Scientist: The binder covers a largely helical face of ToxN, a Pasteurellaceae type III toxin-antitoxin toxin, where aromatic and aliphatic side chains lie among polar ones.

The target is: MNDKLKLYRVTDHYLDFLREVKPKIPMNKDNGKNRPFVGIVLSINGMKYIAPLSSKKGKGQSDFKVKIGNEQKATVRFAYMFPLVNSALVDIDYTKEFQLDFKYTALLINEDLYINQHKDRIHEIATKTYTNTVTKRFGFENFCRDFAKLEDRSKSYIME

The starting binder, an 88-residue minibinder, is: SSKEIEKIKERIREYIEAFRFLLRAAIELVRDDKHHHHHHHHDHPHDDDELLKEVLKVLKQLAKQLVPEAKKFIRAERKERRRRRRRR

Structure prediction before any mutation:
């Protein structure tokens, strides 16, 4: 049984730190609609990763479709996941988020529920994406982040 | 003015849509809880109860914001009716 998945934001300081290795896929601080970065945190082979929750309707092998009703409203993008440390995490408080953008908060709560109804599938896709990328199987290394490079970078970040 | 009333109505529609999404989430949480009780051992706290508490907090907050918008609508309608009577 997989534990509950939590939604988090990430500090700008950590994103800037990772960006300095000039990753192939840019480290964006938002999702392009005045919505700050949000991701789900999970453990992959004992390493802590965060996978972004995007409003785009991805359909790839490394995507998990997030649905409300029968309509895809978001995508968890495991190709764009990156390693993190606890000090980089920012908690989400839905009552505070509601004051900032009530429409997005109502949507985000439904997505949180859907994600947690599918924890096992999410871990399966994340682990497959990681493994295929680092072992350079099935072309995953061509569209995923360089996880090993980012892991090396994250080891240099300030201790928790 | 008619333009002011339409802006207030649009904001009220947005609150109603948010309410519908929040109610959907609450219903899904209750249904999932009943399903899990019939079929699974639980080694962990019920995570659905925590999210349901958050949803109820947000619904309360939504109600606090919706009532003032409804009052704005009523005031704008009354002002528009008085304006139309004066112009006749």
């Amino acid at each position: 049984m997989n534990d509950k998945l939590k939604l988090y934001r990430v500090t700008d300081h950590y994103l800037d730190f990772l960006r300095e290795v000039k990753p192939k896929i840019p480290m964006n601080k938002d999702n392009g609609k005045n919505r700050p970065f949000v991701g789900i945190v999970l453990s992959i082979n004992g390493m802590k990763y965060i996978a972004p929750l995007s409003s785009k309707k991805g359909k790839g092998q490394s995507d998990f479709k997030v649905k409300i009703g029968n309509e895809q409203k978001a995508t968890v993008r495991f190709a764009y996941m990156f390693p993190l440390v606890n000090s980089a995490l920012v908690d989400i408080d839905y009552t505070k988020e509601f004051q900032l953008d009530f429409k997005y908060t109502a949507l985000l709560i439904n997505e949180d529920l859907y994600i947690n109804q599918h924890k096992d599938r999410i871990h399966e896709i994340a682990t497959k994406t990681y493994t295929n990328t680092v072992t350079k199987r099935f072309g995953f290394e061509n569209f995923c982040r360089d996880f090993a490079k980012l892991e090396d970078r994250s080891k240099s970040y300030i201790m928790e | 003015s008619s333009k002011e009333i339409e802006k207030i109505k649009e904001r009220i529609r947005e609150y109603i849509e948010a309410f519908r999404f929040l109610l959907r989430a609450a219903i899904e949480l209750v249904r999932d809880d009943k399903h899990h009780h019939h079929h699974h051992h639980h080694d962990h706290p019920h995570d659905d109860d925590e999210l349901l508490k958050e949803v109820l907090k947000v619904l309360k907050q939504l109600a606090k914001q919706l009532v003032p918008e409804a009052k704005k609508f009523i005031r704008a309608e009354r002002k528009e009716r008085r304006r139309r009577r004066r112009r006749r």

Colleague: Its two helices lie across target Y94, F98, F102, A106 and L113. Every structure and outcome here is computed rather than measured, however plausible it sounds.

Scientist: Round one is E14D, in the binder's first helix. E14 rests against target F102 and K103, forming a salt bridge with the lysine. Would dropping this change mean missing a better binder?

Colleague: Yes, keep it; predicted binding improves, making this the incumbent. The shorter aspartate retains those contacts, and binder F21 now leans on target N110. A subtle repositioning may explain the gain.

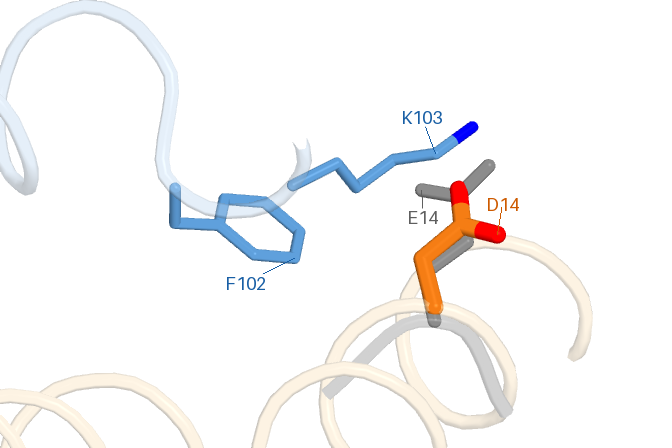
E14D beside target F102 and K103, with the old side chain gray, the new one orange and target residues blue. The close-ups each come from a single predicted structure, whose polar contacts are dashed; the text goes by what most predictions agree on, which may be fewer bonds.

Scientist: Next come A25L, H44R, D47Q and E54Q. A25 grazes target I109, N110 and L113. In the second helix, H44 touches target D3, D47 hydrogen-bonds to K4's backbone, and E54 meets Y94 near the like-charged D93. What's the likely effect?

Colleague: A large predicted loss, with no reliable docked structure. Leucine may overfill the space at 25, but any of the changes could be responsible.

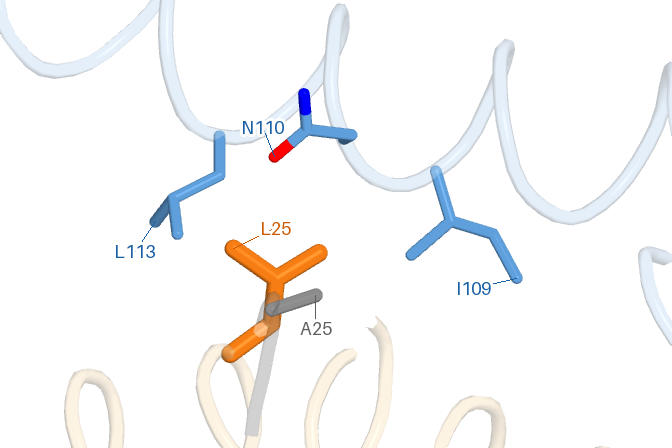
A25L with target I109, N110 and L113.

Scientist: Y15 lies against target F102, and L62 against F98. What do Y15L and L62G do to affinity?

Colleague: They raise predicted affinity, and both carry forward. L15 reaches both phenylalanines, while G62 hardly meets F98. Binder R11, E17 and A18 gain contacts with target F102, K103 and F98 respectively, though D14 loses its salt bridge. Trimming bulk perhaps lets the rings nestle between the helices.

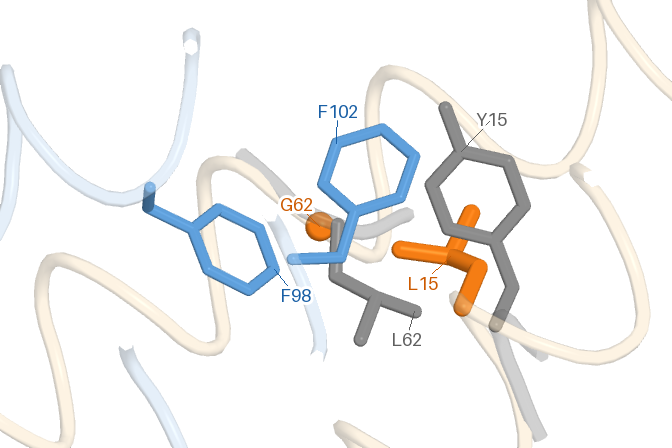
Y15L and L62G with target F98 and F102.

Scientist: Tag H41E with R83T: better, worse or tie? Both are second-helix positions without lasting target contact.

Colleague: A predicted tie, so the incumbent stays. Neither replacement engages the target, which probably explains it.

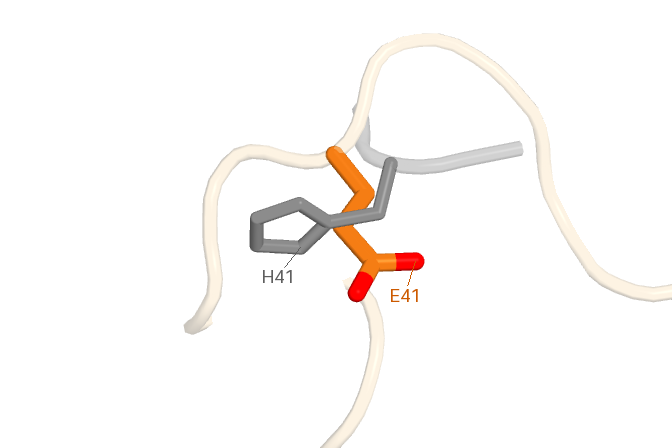
H41E, with no target residue close enough to draw.

Scientist: Now R11Y, D43E, E54K and Q65R. R11 and Q65 touch target F102, D43 brushes M1, and E54 sits near D93. Would I miss a better binder by skipping these?

Colleague: No, drop them; predicted binding declines. Y11 and R65 still touch F102, R65 hydrogen-bonds to F98's backbone, E43 meets M1, and K54 meets Y94. Binder D14 regains its salt bridge, but E17 loses target K103 and A18 loses F98. These mixed shifts don't identify a cause.

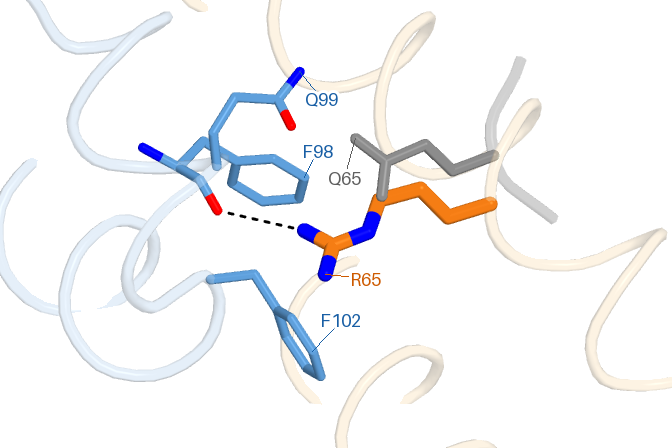
Q65R with target F98, Q99 and F102.

Scientist: What should I expect from L22F, A25V, L51M and Q61L? L22 contacts target F98 and A106, and A25 skims I109, N110 and L113. L51 touches Y94, D112 and L113, while Q61 hydrogen-bonds to T95's backbone.

Colleague: Likely a severe loss, with no dependable binding arrangement predicted. Enlarging 22 and 25 could hold the first helix off the target. Both larger residues at 25 accompany a collapse, though neither comes alone.

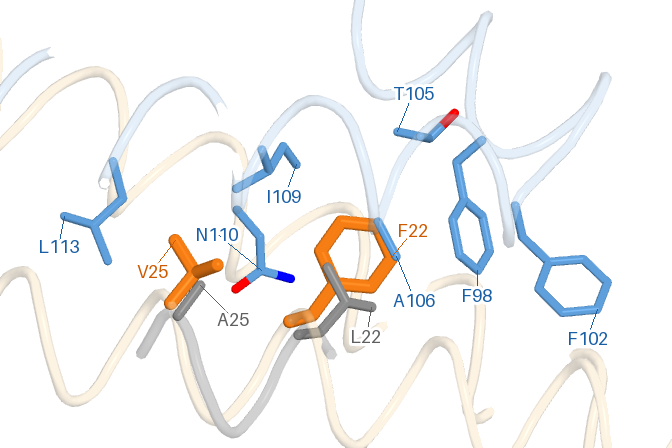
L22F and A25V with target F98, F102, T105, A106, I109, N110 and L113.

Scientist: How does affinity respond to R11E, D47N, E50K and Q61L? R11 rests on target F102, D47 touches K4, E50 grazes it, and Q61 has that bond to T95.

Colleague: Predicted affinity falls. E11 scarcely reaches F102, N47 keeps K4, and K50 has no stable partner. L61 lies against T95, F98 and Q99 but cannot make the hydrogen bond. Less cover for F102 may contribute, although the changes aren't separated.

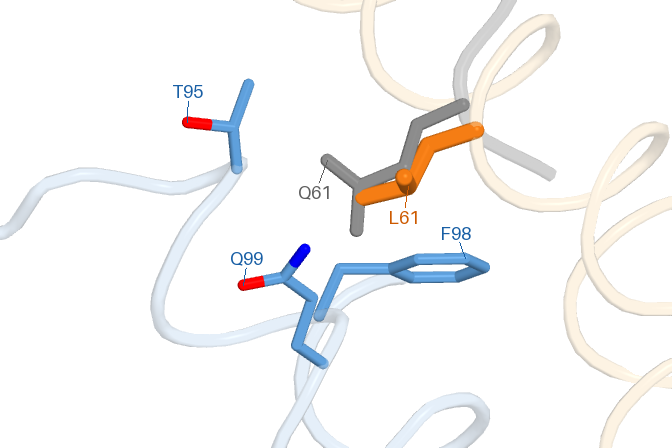
Q61L with target T95, F98 and Q99.

Scientist: H44 now just brushes target N2 and K119. Is H44N better, worse or a tie?

Colleague: A tie in the prediction. Asparagine makes no persistent contact, so the histidine's light touch probably adds little.

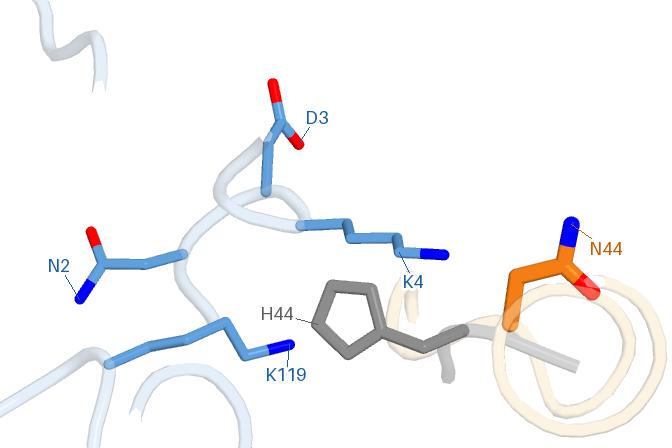
H44N with target N2, D3, K4 and K119.

Scientist: I'm tempted to leave out E50K alone, where E50 grazes target K4. Would I miss anything?

Colleague: No, it's predicted to bind about the same, and the incumbent stands. K50 finds no steady partner. That suggests round seven's loss owes more to its other changes.

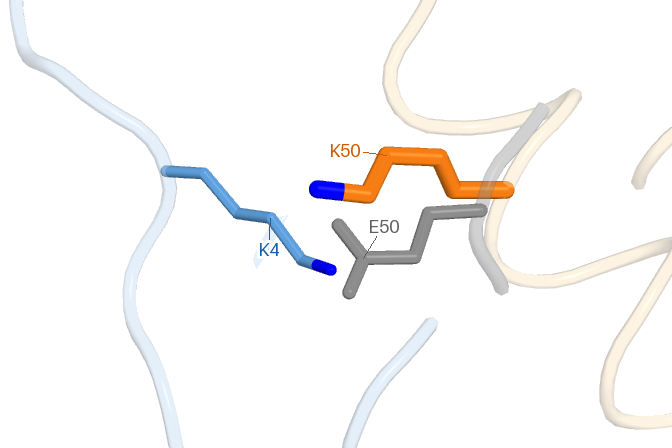
E50K with target K4.

Scientist: What's the likely effect of L15N, A18Y, D43Y and D47N? L15 and A18 both contact target F98 and F102, D43 skims M1, and D47 touches K4.

Colleague: A steep predicted loss, leaving no trustworthy complex. Asparagine at 15 puts a polar group beside the rings, and tyrosine at 18 may crowd them. Either is plausible; neither is isolated.

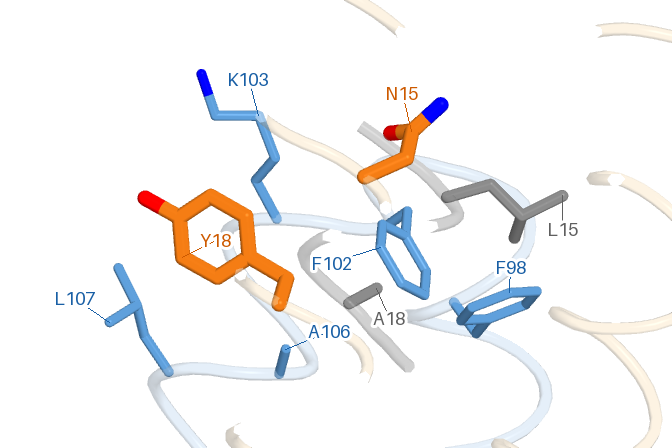
A18Y and L15N with target F98, F102, K103, A106 and L107.

Scientist: V58, in the second helix, sits against target Y94 and F98. What does V58N do to affinity?

Colleague: It lowers predicted affinity sharply. N58 keeps F98 but loses Y94. This single change suggests the site needs a hydrocarbon side chain: an amide there would shed water without good hydrogen bonds in return.

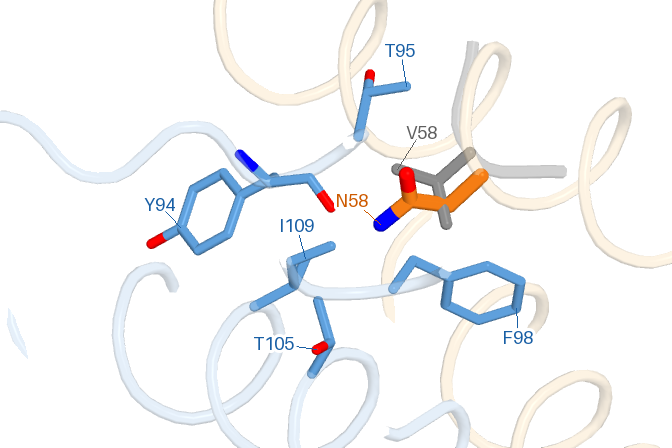
V58N with target Y94, T95, F98, T105 and I109.

Scientist: Give me a tag for D47Y, L51M, V58L and Q61M. D47 touches target K4; L51 meets Y94, D112 and L113; V58 meets Y94 and F98; and Q61 bonds to T95.

Colleague: Better, as modelled, and this becomes the incumbent. Y47 lies against K4 and K6 and hydrogen-bonds to D112. M51 touches Y94 and I109, L58 keeps both rings, and M61 spans T95, F98 and Q99. Elsewhere, binder D48 forms a salt bridge with target K4, K57 bonds to T95, and E54 meets Y94 while leaving D93. Binder L15 loses F98, and E28 loses L113. Fuller hydrophobic packing may help, but the credit is shared.

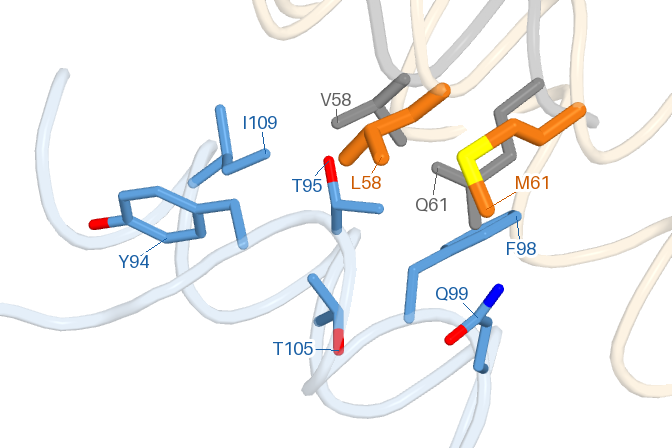
V58L and Q61M with target Y94, T95, F98, Q99, T105 and I109.

Scientist: D14 now only grazes target F102 and K103, while A18 contacts F98 and F102. Would discarding D14G with A18I cost me a better binder?

Colleague: No, drop them; predicted binding falls drastically, and no convincing complex emerges. Isoleucine may be too bulky at 18, echoing the tyrosine, or glycine may loosen the helix.

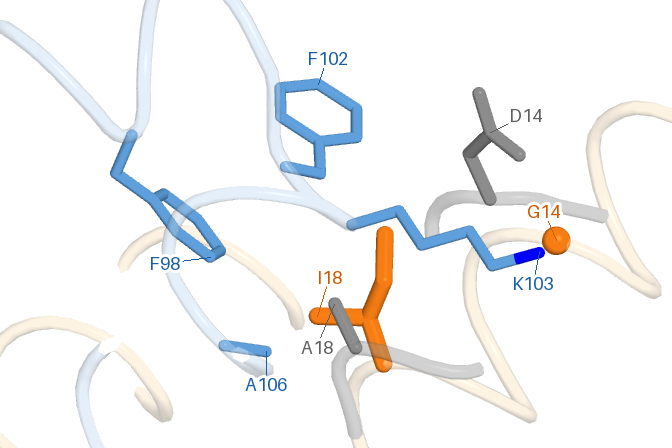
A18I and D14G with target F98, F102, K103 and A106.

Scientist: K57 touches and hydrogen-bonds to target T95. What's expected from K57L?

Colleague: Likely no real change in predicted binding, so K57 stays. Leucine keeps the contact without the bond. Binder Y47 gains target L113, and D48 loses its salt bridge. Those polar links seem dispensable, or their loss is offset.

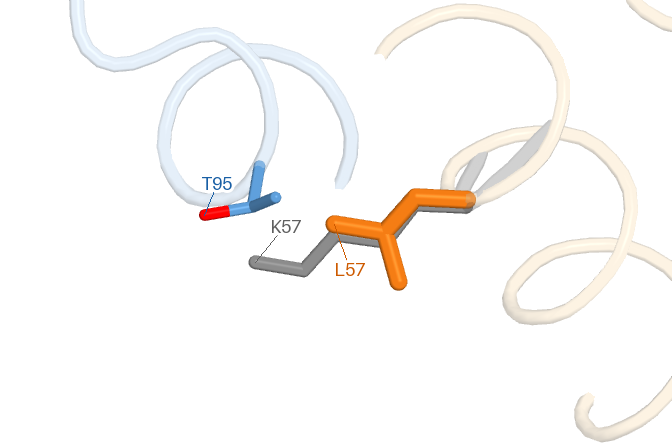
K57L with target T95.

Scientist: What do H36E and Q65I do to affinity? H36, in the first helix, has no regular target contact, and Q65 touches target F102.

Colleague: They raise it in the prediction, giving a new incumbent. E36 still has no partner, I65 lies against F102, and binder L15 regains F98. A nonpolar neighbor for the ring is the likelier explanation, though E36 could act indirectly.

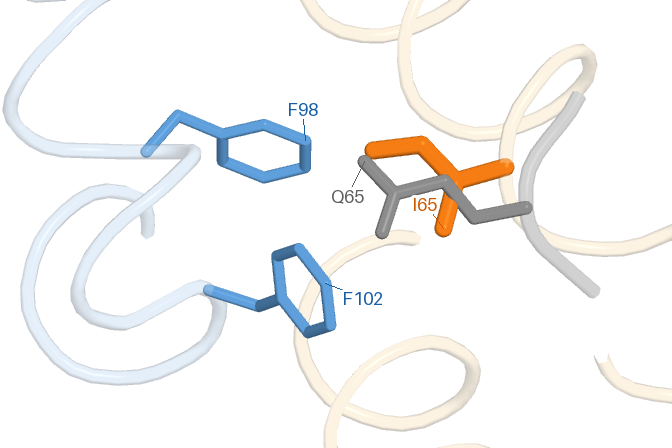
Q65I with target F98 and F102.

Scientist: Better, worse or tie for H44N with L58N? H44 brushes target D3 and K119, and L58 contacts Y94 and F98.

Colleague: Worse, by prediction. N44 has no lasting contact, and N58 holds only F98. Since H44N alone ties earlier, losing the hydrophobic contact with Y94 is the probable cause.

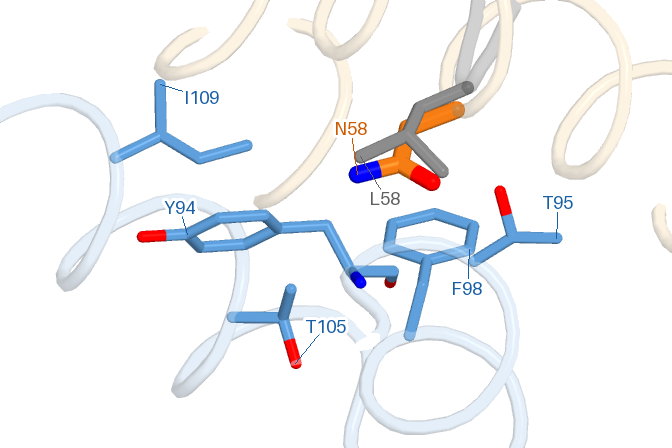
L58N with target Y94, T95, F98, T105 and I109.

Scientist: Which design comes out best overall?

Colleague: The round fifteen incumbent, carrying E14D, Y15L, H36E, D47Y, L51M, V58L, Q61M, L62G and Q65I. It's predicted to bind far better than the start, with a confidently modelled interface.

Its sequence is: SSKEIEKIKERIRDLIEAFRFLLRAAIELVRDDKHEHHHHHHDHPHYDDEMLKEVLKLLKMGAKILVPEAKKFIRAERKERRRRRRRR

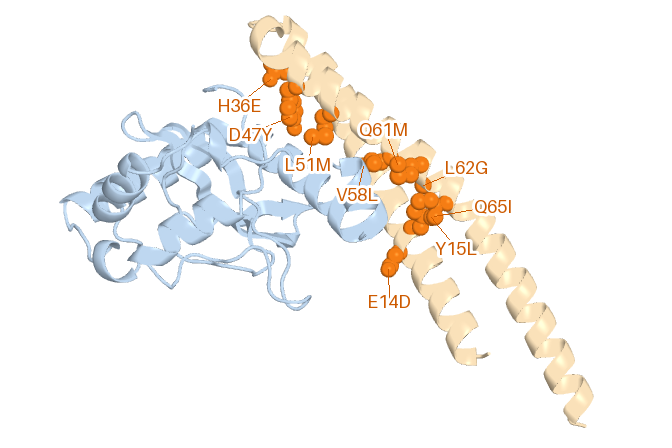
The whole final complex, with the target pale blue, the binder pale orange and side chains that differ from the start as orange spheres.

Scientist: So what does this target want from a binder?

Colleague: The predictions favor nonpolar cover for target Y94, F98 and F102, supplied by binder L15, A18, L22, L58, M61 and I65. The clearest evidence is at 58, where valine or leucine serves and asparagine costs predicted binding. Around that core, binder F21 covers target I68, A106 and L107 and bonds to N110's backbone, M51 and V55 meet I109, L29 meets L113, and Y47 reaches K4.

They also favor small residues at binder 18, 25 and 62, although that evidence comes from combined changes. Avoid polar replacements at 58 and probably 15, and be wary of extra bulk at 18, 22 and 25. The substitutions tried at peripheral positions 41, 44, 50, 57 and 83 can be tolerated, but bring no predicted gain by themselves.